# Mutating a minibinder against flagellar protein FliS

The target is flagellar protein FliS from *Reticulibacter mediterranei*.

Target sequence: MEDGEHTVVPISQNDVLALRAILQFYGTYLMQNKMPSAKRSADLLMLQVLIFKLSYVSSLPLLVEELELMKAALNIFIAEVKRRVSGSKGRDGVLESSEQLLRYIDESFSV

Starting binder sequence: NEEEEIEKKIEKVIQALYDFFNQDLSKKEKKKELKELFKELKPSIKDLIKYFKKKGDKLMVKILKNLIKIFKKAIKELD

Predicted structure:
Amino acid sequence: MEDGEHTVVPISQNDVLALRAILQFYGTYLMQNKMPSAKRSADLLMLQVLIFKLSYVSSLPLLVEELELMKAALNIFIAEVKRRVSGSKGRDGVLESSEQLLRYIDESFSV
Amino acid sequence: NEEEEIEKKIEKVIQALYDFFNQDLSKKEKKKELKELFKELKPSIKDLIKYFKKKGDKLMVKILKNLIKIFKKAIKELD
Repeated sequence: MEDGEHTVVPISQNDVLALRAILQFYGTYLMQNKMPSAKRSADLLMLQVLIFKLSYVSSLPLLVEELELMKAALNIFIAEVKRRVSGSKGRDGVLESSEQLLRYIDESFSV
Repeated sequence: NEEEEIEKKIEKVIQALYDFFNQDLSKKEKKKELKELFKELKPSIKDLIKYFKKKGDKLMVKILKNLIKIFKKAIKELD
């Protein structure tokens, strides 16, 4: 019954590690760039749940709201890398991987 | 006011989880620390669930209940 409330997401281990890092970045971004609000608090708590799932749970049963937060985190991460990081092969690789992951999530779990 | 107290409690839970995940703990330390963290945070999480049920905030209640479930599942999987 518990698994019936969530979508199981087939994500590679490399993508799990990247997504965890992007979610940690997004948490820092929200704390530094957004005024306290009910929405910010919900997003930050949901980010912690997501990081928890990615770190310690063998399956990834995700709520629709958690998928939307992942997409928001990826969009902000991609935008911030483009704005703040000098061009390099490393930057281009990170952007390509992040954009592919965003497309995968968007296509696989659209609401 | 009550909203400020709730916000502080939420920030306490978020900060404690953030600090936990940013530590590079060994597998043995992870199990022990995770159990202690759950014991420490569970009363606060339950208080928040009660508050948000009163407010009719279904999403926050779902997030907080899910947090308790994930704690229990993670502790079981580390055993």

Nothing here has been assayed: every structure and every effect on binding is a model's prediction.

## Glu11→Met/Tyr18→Arg/Asn66→Glu/Ile70→Ala

Is Glu11→Met/Tyr18→Arg/Asn66→Glu/Ile70→Ala likely to strengthen binding?

No, it probably weakens it greatly relative to the template, the best design so far and for now the starting binder. In the template, Glu11 forms a salt bridge with target Arg40, and Tyr18 hydrogen-bonds to target Thr28 and rests against Met31. On the binder's third helix, Asn66 grazes target Leu63, while Ile70 lies against target Phe52 and Lys53. The mutant cannot be placed reliably on FliS, so no single mutation can be blamed. All four are dropped.

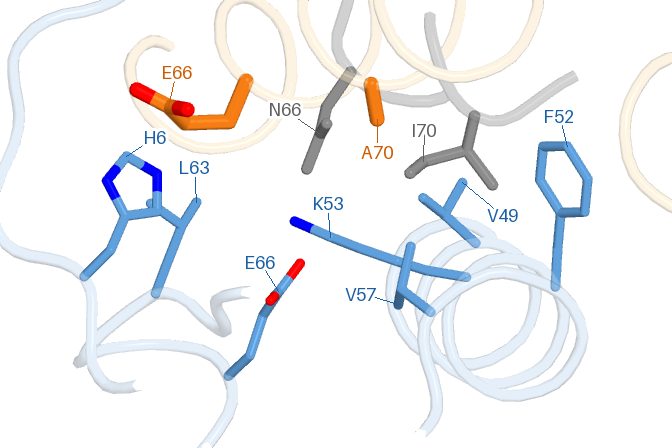
Ile70→Ala and Asn66→Glu near target His6, Phe52, Lys53 and Leu63, with old side chains gray, new ones orange and target residues blue. Each close-up shows one of several predicted models, with close polar atoms joined by dashes; the text counts only contacts that most of the models share.

## Leu64→Ala/Asn66→Arg/Leu67→His/Glu77→Arg

Is Leu64→Ala/Asn66→Arg/Leu67→His/Glu77→Arg likely to make the binder stickier toward FliS?

No, it is predicted to be less sticky, and the template stays. Arg66 does add contacts, reaching target Leu60 and Leu63, hydrogen-bonding to the Pro61 backbone and pairing with the target's Glu66. But Ala64 gives up a faint touch on target Leu45, and His67 lies against target Leu45, Gln48 and Val49, where leucine covered Val49 and Phe52. Arg77 trades a hydrogen bond to the target's Ser58 backbone for contact with Tyr56. Losing that bond and putting polar histidine on a greasy surface may outweigh the additions.

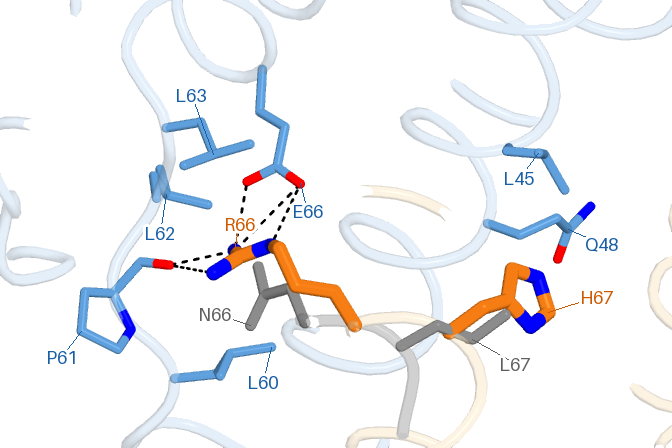
Asn66→Arg and Leu67→His beside target Leu45, Gln48, Pro61, Leu63 and Glu66.

## Ile10→Leu/Glu11→Ser/Val13→Asn/Ala74→Thr

Does Ile10→Leu/Glu11→Ser/Val13→Asn/Ala74→Thr tend to improve or spoil binding?

It is predicted to spoil it, and is not kept. The template's Ile10 touches target Ser41 and Leu45, Glu11 pairs with target Arg40, Val13 brushes Leu45, and Ala74 fits against target Phe52 and Tyr56. The mutant has no dependable bound structure. Asparagine may be too polar beside Leu45, or branched threonine may crowd the aromatic rings, but both are guesses.

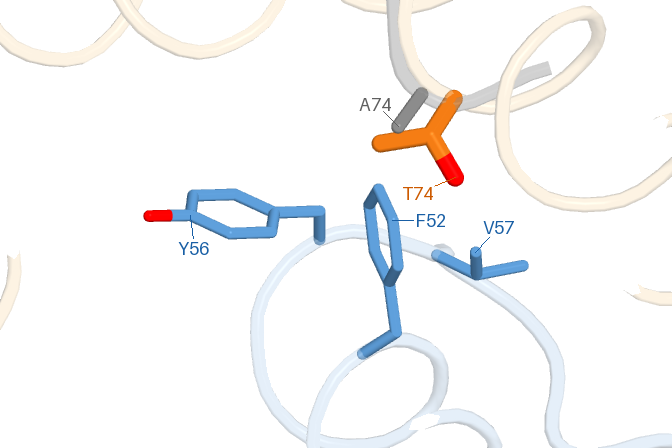
Ala74→Thr, overlaid on the template's pose, by target Phe52, Tyr56 and Val57.

## Ile14→Pro/Lys30→Gly/Leu67→Tyr/Ile70→Asn

Would Ile14→Pro/Lys30→Gly/Leu67→Tyr/Ile70→Asn be a gain or a loss for binding?

A large predicted loss, so the template stands. All four original side chains meet the target: Ile14 at Leu44 and Leu45, Lys30 at Tyr56, Leu67 at Val49 and Phe52, and Ile70 at Phe52 and Lys53. The model finds no convincing way to dock the mutant. Proline breaks helical hydrogen bonding and glycine loosens helices, so the fold may suffer along with the nonpolar contacts.

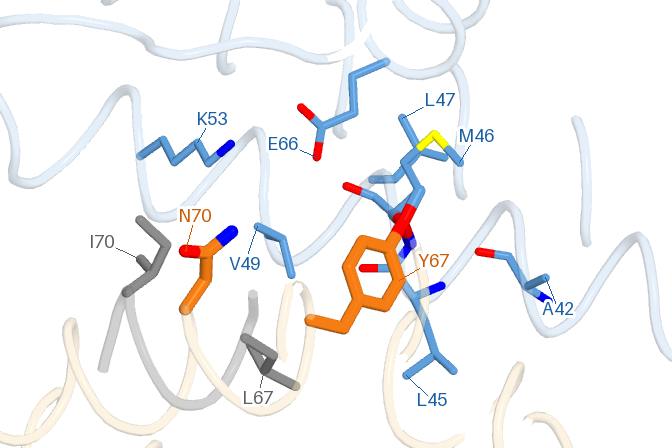
Leu67→Tyr and Ile70→Asn near target Leu45, Met46, Val49 and Lys53.

## Lys62→Leu

How would Lys62→Leu change the binder's engagement with FliS?

Predicted engagement is about the same, and the template keeps its lysine. Either side chain on the third helix rests against target Leu63, suggesting that lysine's hydrocarbon stem already supplies what leucine offers. Elsewhere, the salt bridge from binder Glu11 to target Arg40 disappears at no evident cost.

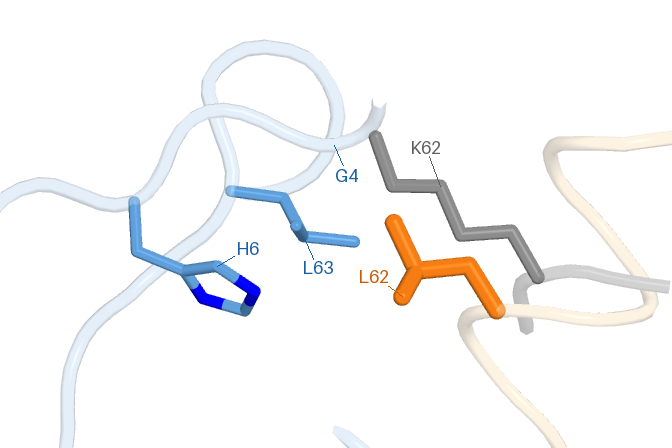
Lys62→Leu next to target Gly4, His6 and Leu63.

## Lys73→Met

Is Lys73→Met likely to strengthen binding?

No, it probably weakens it, and lysine stays. Lys73, late in the third helix, leans on Val57 in a target loop, whereas methionine makes no lasting contact. Losing that support is a plausible cause. The bridge from binder Glu11 to target Arg40 also goes, but it went in the neutral Lys62→Leu mutant too.

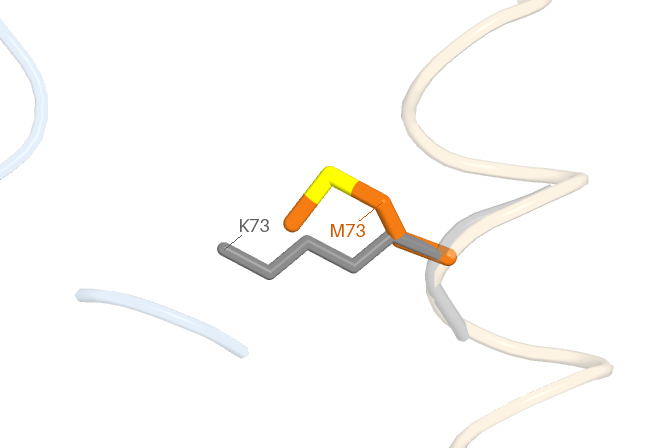
Lys73→Met, with the old binder overlaid on the new pose and no target residue near enough to draw.

## Lys30→Tyr/Lys62→Glu/Ala74→Glu/Glu77→Gln

Is Lys30→Tyr/Lys62→Glu/Ala74→Glu/Glu77→Gln likely to make the binder stickier?

No, it is predicted to be far less sticky and is set aside. In the template, Lys30 touches target Tyr56, Lys62 touches target Leu63, and Glu77 bonds to the target's Ser58 backbone. Glu74 puts bulk and charge where alanine nestled against target Phe52 and Tyr56. That looks a poor match, though without a trustworthy model of the complex it remains only one suspect.

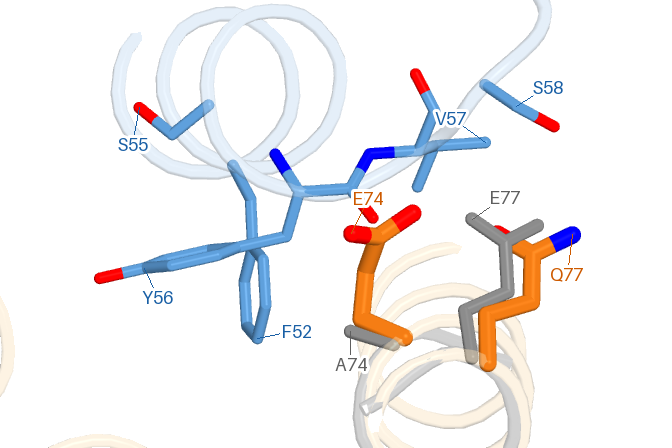
Ala74→Glu and Glu77→Gln, overlaid on the template's pose, near target Phe52, Tyr56, Val57 and Ser58.

## Glu11→Pro/Phe20→Trp/Phe21→Trp/Glu77→Asp

Does Glu11→Pro/Phe20→Trp/Phe21→Trp/Glu77→Asp tend to improve or spoil binding?

The model expects it to spoil binding badly, leaving the template in place. Binder Phe20 rests on target Tyr56, and Phe21 sits among target Ile51, Phe52 and Tyr56 while its backbone bonds to Arg20. Tryptophans may overfill this space. Proline could also distort the first helix, and aspartate may fall short of target Ser58. The mutant's placement is too uncertain to tell these apart.

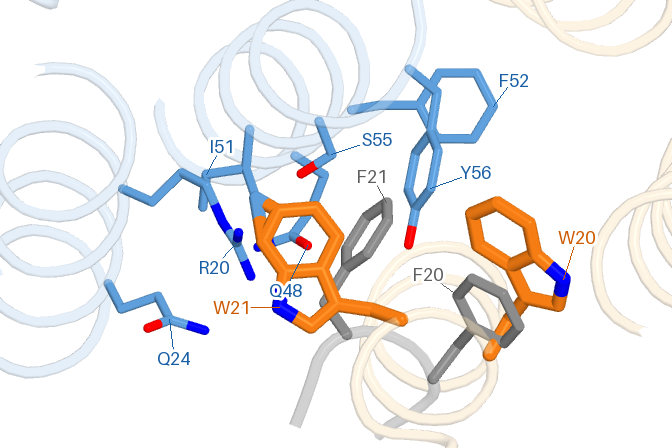
Phe21→Trp and Phe20→Trp by target Arg20, Ile51, Phe52 and Tyr56.

## Ile70→Ala

Would Ile70→Ala alone be a gain or a loss for binding?

A predicted gain, and this mutant becomes the template. Alanine keeps isoleucine's contact with target Phe52 but lets go of Lys53, which now hydrogen-bonds to binder Asn66. Binder Val13 settles onto target Leu45, and Ile63 shifts from Leu45 to Val49. Binder Ile10 eases off target Ser41, and Glu11 loses its salt bridge. The smaller side chain seems to let the third helix seat better. This mutation was also in the first mutant, where its companions presumably masked the benefit.

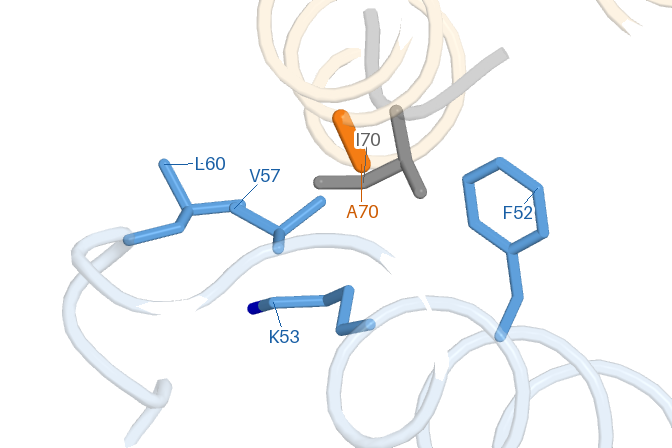
Ile70→Ala facing target Phe52, Lys53, Val57 and Leu60.

## Val13→Asn/Leu17→Pro/Lys62→His/Phe71→Ile

How would Val13→Asn/Leu17→Pro/Lys62→His/Phe71→Ile change engagement?

It is expected to weaken engagement sharply, so the Ala70 template stays. There, Val13 meets target Leu45, Leu17 meets target Gln48 and Phe52, Lys62 meets target Leu63, and Phe71 meets Phe52. No credible complex emerges for the mutant. Proline in the middle of the first helix is the obvious suspect, although Asn13 has now appeared in two mutants that fare poorly.

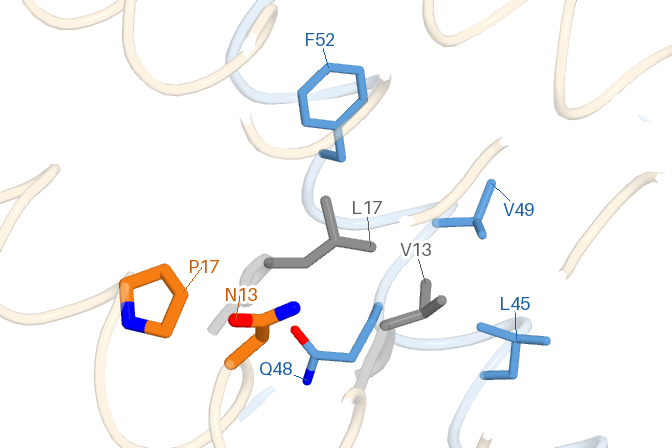
Leu17→Pro and Val13→Asn, overlaid on the template's pose, against target Leu45, Gln48, Val49 and Phe52.

## Glu7→Gln/Tyr18→Gln/Lys69→Leu/Glu77→Ser

Is Glu7→Gln/Tyr18→Gln/Lys69→Leu/Glu77→Ser likely to strengthen binding?

No, it probably weakens it considerably, and none of it is kept. In this template, Tyr18 only skims target Gln48 and Lys69 has no stable partner. Glu7, however, hydrogen-bonds to target Ser41, and Glu77 to the backbone and side chain of target Ser58. Changing both glutamates may loosen opposite ends of the interface, but the mutant's position is too doubtful to confirm this.

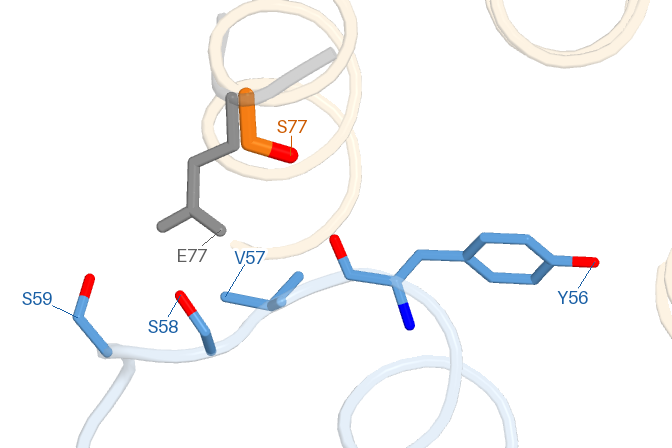
Glu77→Ser, overlaid on the template's pose, beside target Tyr56, Val57, Ser58 and Ser59.

## Asp47→Glu

Is Asp47→Glu likely to make the binder stickier?

No, it is likely less sticky, and aspartate stays. Neither side chain at this second-helix position keeps contact with FliS. Elsewhere, binder Val13 leaves target Leu45, Leu17 leaves target Phe52, and Ile63 moves from target Val49 back to Leu45. The effect appears indirect, and the contacts do not reveal how it arises.

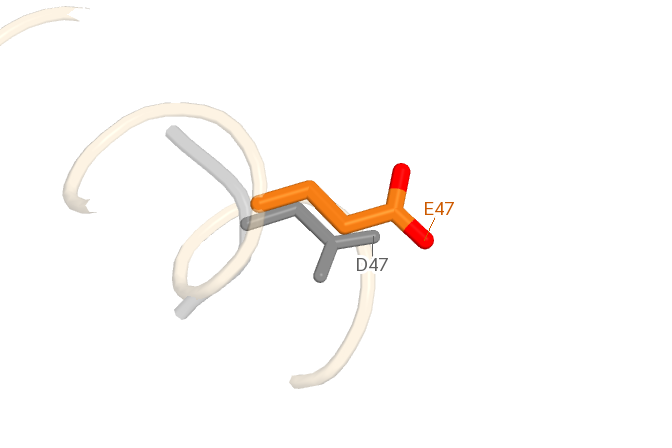
Asp47→Glu, with no target residue close enough to show.

## Ile10→Val/Glu11→Gln/Tyr18→Arg/Phe20→Leu

Does Ile10→Val/Glu11→Gln/Tyr18→Arg/Phe20→Leu tend to improve or spoil binding?

It is predicted to improve it, and all four first-helix mutations join Ala70 in the template. Val10 sits against target Leu45, which isoleucine only brushed. Gln11 lightly touches target Ser41, where glutamate had no steady partner, and Arg18 lies along target Gln48 more fully than tyrosine did. Leu20 reaches target Phe52 as well as Tyr56, and binder Leu34 also picks up Tyr56. Smaller nonpolar side chains may allow a closer fit, though credit belongs to the set.

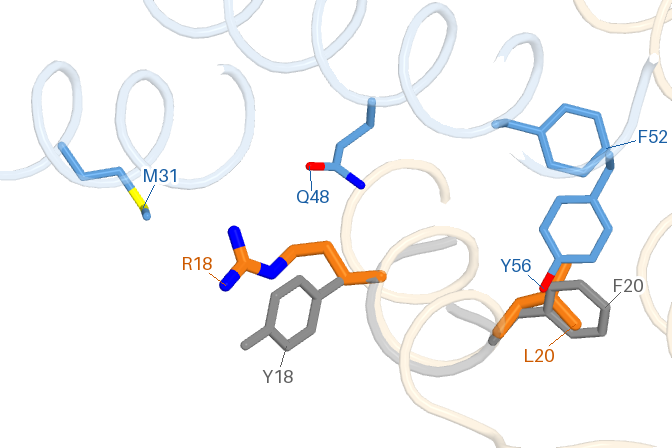
Tyr18→Arg and Phe20→Leu near target Met31, Gln48, Phe52 and Tyr56.

## Leu59→Tyr

Would Leu59→Tyr be a gain or a loss for binding?

A predicted loss, so leucine is retained. Near the start of the third helix, Leu59 touches target Glu65. Tyrosine keeps that contact and adds target Ala42 and Met46, while the distant binder Lys73 loses target Leu60. The larger ring might nudge the helix, but the contacts offer no clear explanation. Touching more of the target is not necessarily a benefit.

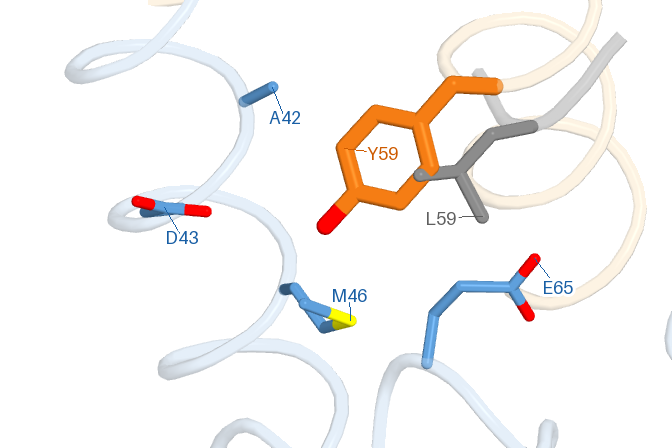
Leu59→Tyr among target Ala42, Asp43, Met46 and Glu65.

## Lys69→Leu/Ala70→Tyr/Phe71→Leu/Lys73→Leu

How would Lys69→Leu/Ala70→Tyr/Phe71→Leu/Lys73→Leu change engagement?

Predicted engagement falls steeply, and the template is unchanged. Lys69 was touching target Leu60, and Lys73 both Val57 and Leu60, but neither leucine holds on. Leu71 still meets target Phe52, while binder Leu17 loses target Val49. Tyr70 touches Phe52 and target Lys53, much as isoleucine once did. The result fits the single mutants, which favored a small residue at 70 and lysine at 73.

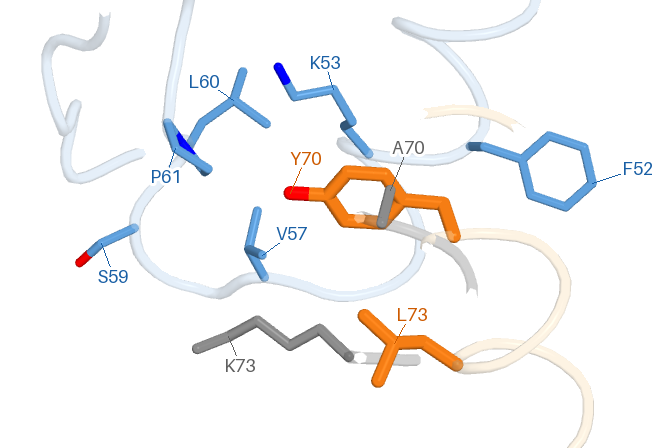
Ala70→Tyr and Lys73→Leu near target Phe52, Lys53, Val57 and Leu60.

## Phe71→Val

Is Phe71→Val likely to strengthen binding?

No, it is probably neutral, and the template keeps phenylalanine. Valine still touches target Phe52, so an aromatic ring seems unnecessary here. Further up the third helix, Met60 gains target Leu45, and Ile63 exchanges target Val49 for Ala42 and Leu45, with no apparent net effect.

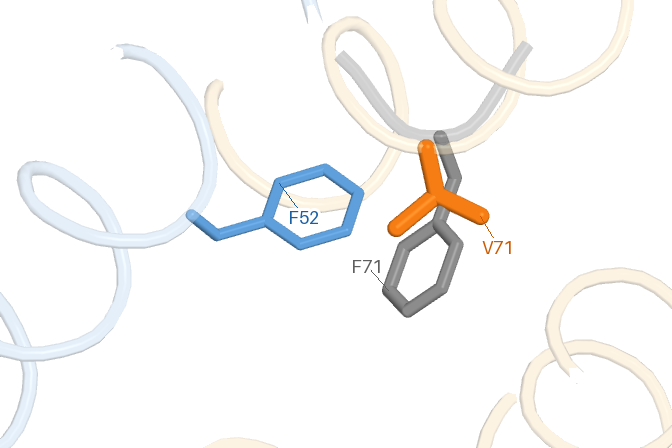
Phe71→Val beside target Phe52.

## Asn22→Ser/Leu34→Ile/Ser44→Thr/Asn66→Glu

Is Asn22→Ser/Leu34→Ile/Ser44→Thr/Asn66→Glu likely to make the binder stickier?

Yes, likely stickier, and this becomes the template. Binder Asn66 hydrogen-bonded to target Lys53. Glutamate forms a salt bridge with that lysine, hydrogen-bonds to target His6 and lies against target Val49 and Leu63, despite the like charge of the target's own Glu66 nearby.

Ser22 gives up a faint touch on target Gln24, position 44 stays off the interface, and Ile34 keeps target Tyr56 but not Phe52. Binder Phe21 gains target Gln48 and Phe52 and swaps packing against Arg20 for a backbone hydrogen bond, while Leu17 loses target Val49 and Phe52. Binder Glu66 is the most plausible contributor, but it is not tested alone. It also appeared in the first mutant with Arg18 and Ala70, so context evidently matters.

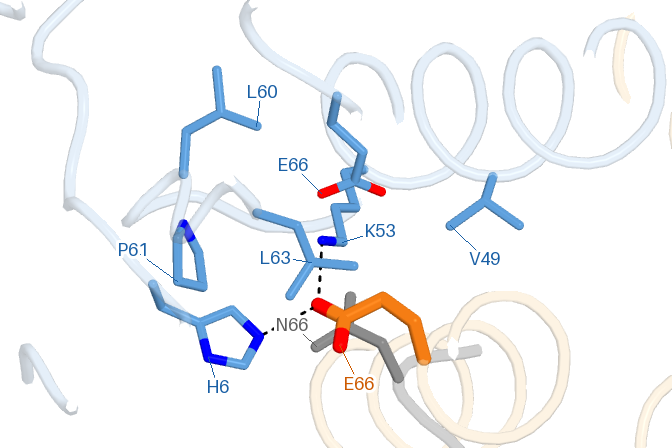
Asn66→Glu surrounded by target His6, Val49, Lys53, Leu63 and Glu66.

## Gln11→Asn/Ile14→Val/Leu20→Trp/Glu77→Leu

Does Gln11→Asn/Ile14→Val/Leu20→Trp/Glu77→Leu tend to improve or spoil binding?

It is predicted to spoil it and is not adopted. The shorter Asn11 loses glutamine's hydrogen bond to target Ser41. Val14 keeps target Leu44 and Leu45 but misses Gln48, and Trp20 keeps target Tyr56 but misses Phe52. Leu77 cannot hydrogen-bond to target Ser58 and only skims Tyr56 and Val57. Binder Glu7, Ile34 and Glu66 also lose their links to target Ser41, Tyr56 and His6, respectively. New contacts elsewhere, including a hydrogen bond from binder Arg18 to target Thr28, apparently do not compensate.

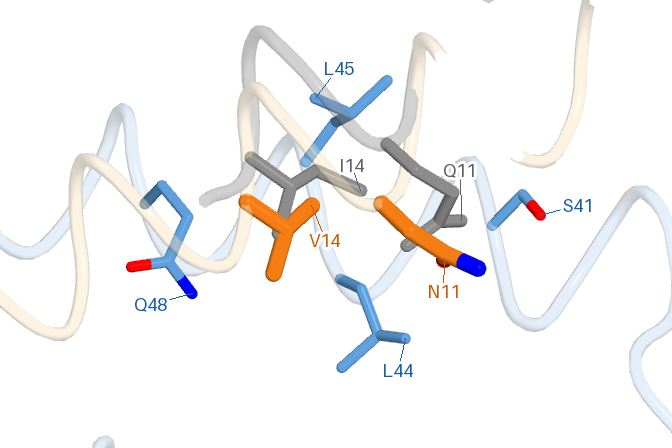
Ile14→Val and Gln11→Asn by target Ser41, Leu44, Leu45 and Gln48.

## The resulting design

The best design overall carries Ile10→Val/Glu11→Gln/Tyr18→Arg/Phe20→Leu/Asn22→Ser/Leu34→Ile/Ser44→Thr/Asn66→Glu/Ile70→Ala. It is predicted to bind far better than the starting binder, with a confidently modelled interface.

Final binder sequence: NEEEEIEKKVQKVIQALRDLFSQDLSKKEKKKEIKELFKELKPTIKDLIKYFKKKGDKLMVKILKELIKAFKKAIKELD

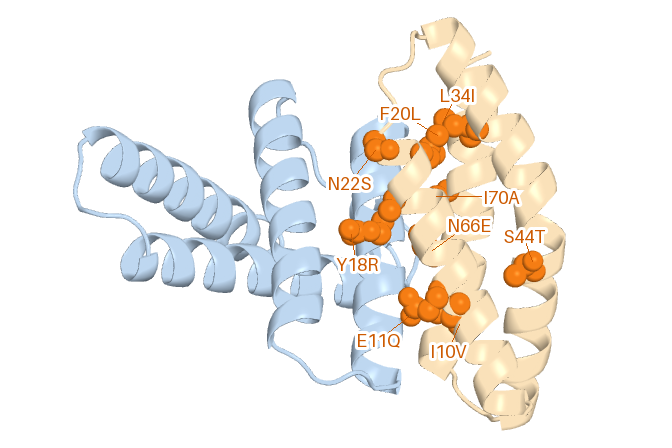
The final complex, with FliS pale blue, the binder pale orange and side chains that differ from the start as orange spheres.

## What does FliS want from a binder?

The predictions favor nonpolar side chains of the right size along the target's helical face from Ala42 to Tyr56. Binder Ile14, Met60, Ile63, Leu64 and Leu67 cover the stretch around target Leu45 and Val49. Binder Leu20, Phe21, Ile34, Ala70, Phe71 and Ala74 gather around target Phe52 and Tyr56. The clearest single gain comes from alanine at binder position 70, while 71 tolerates either phenylalanine or valine.

Around this core, the favored design has side chains long enough to reach their partners: Glu7 and Gln11 for target Ser41, Arg18 for target Gln48, Glu66 for target Lys53 and His6, and Glu77 for target Ser58. Evidence for these comes from combined mutations. Lysine at 73, beside target Val57, is preferred to methionine, whereas the original salt bridge to target Arg40 appears dispensable.

The predictions argue against tyrosine at binder position 59 and glutamate at 47. Less directly, they discourage proline in the first helix, tryptophan at 20 or 21, bulk at 70 or 74, polar replacements at 13 or 67, and giving up Glu77.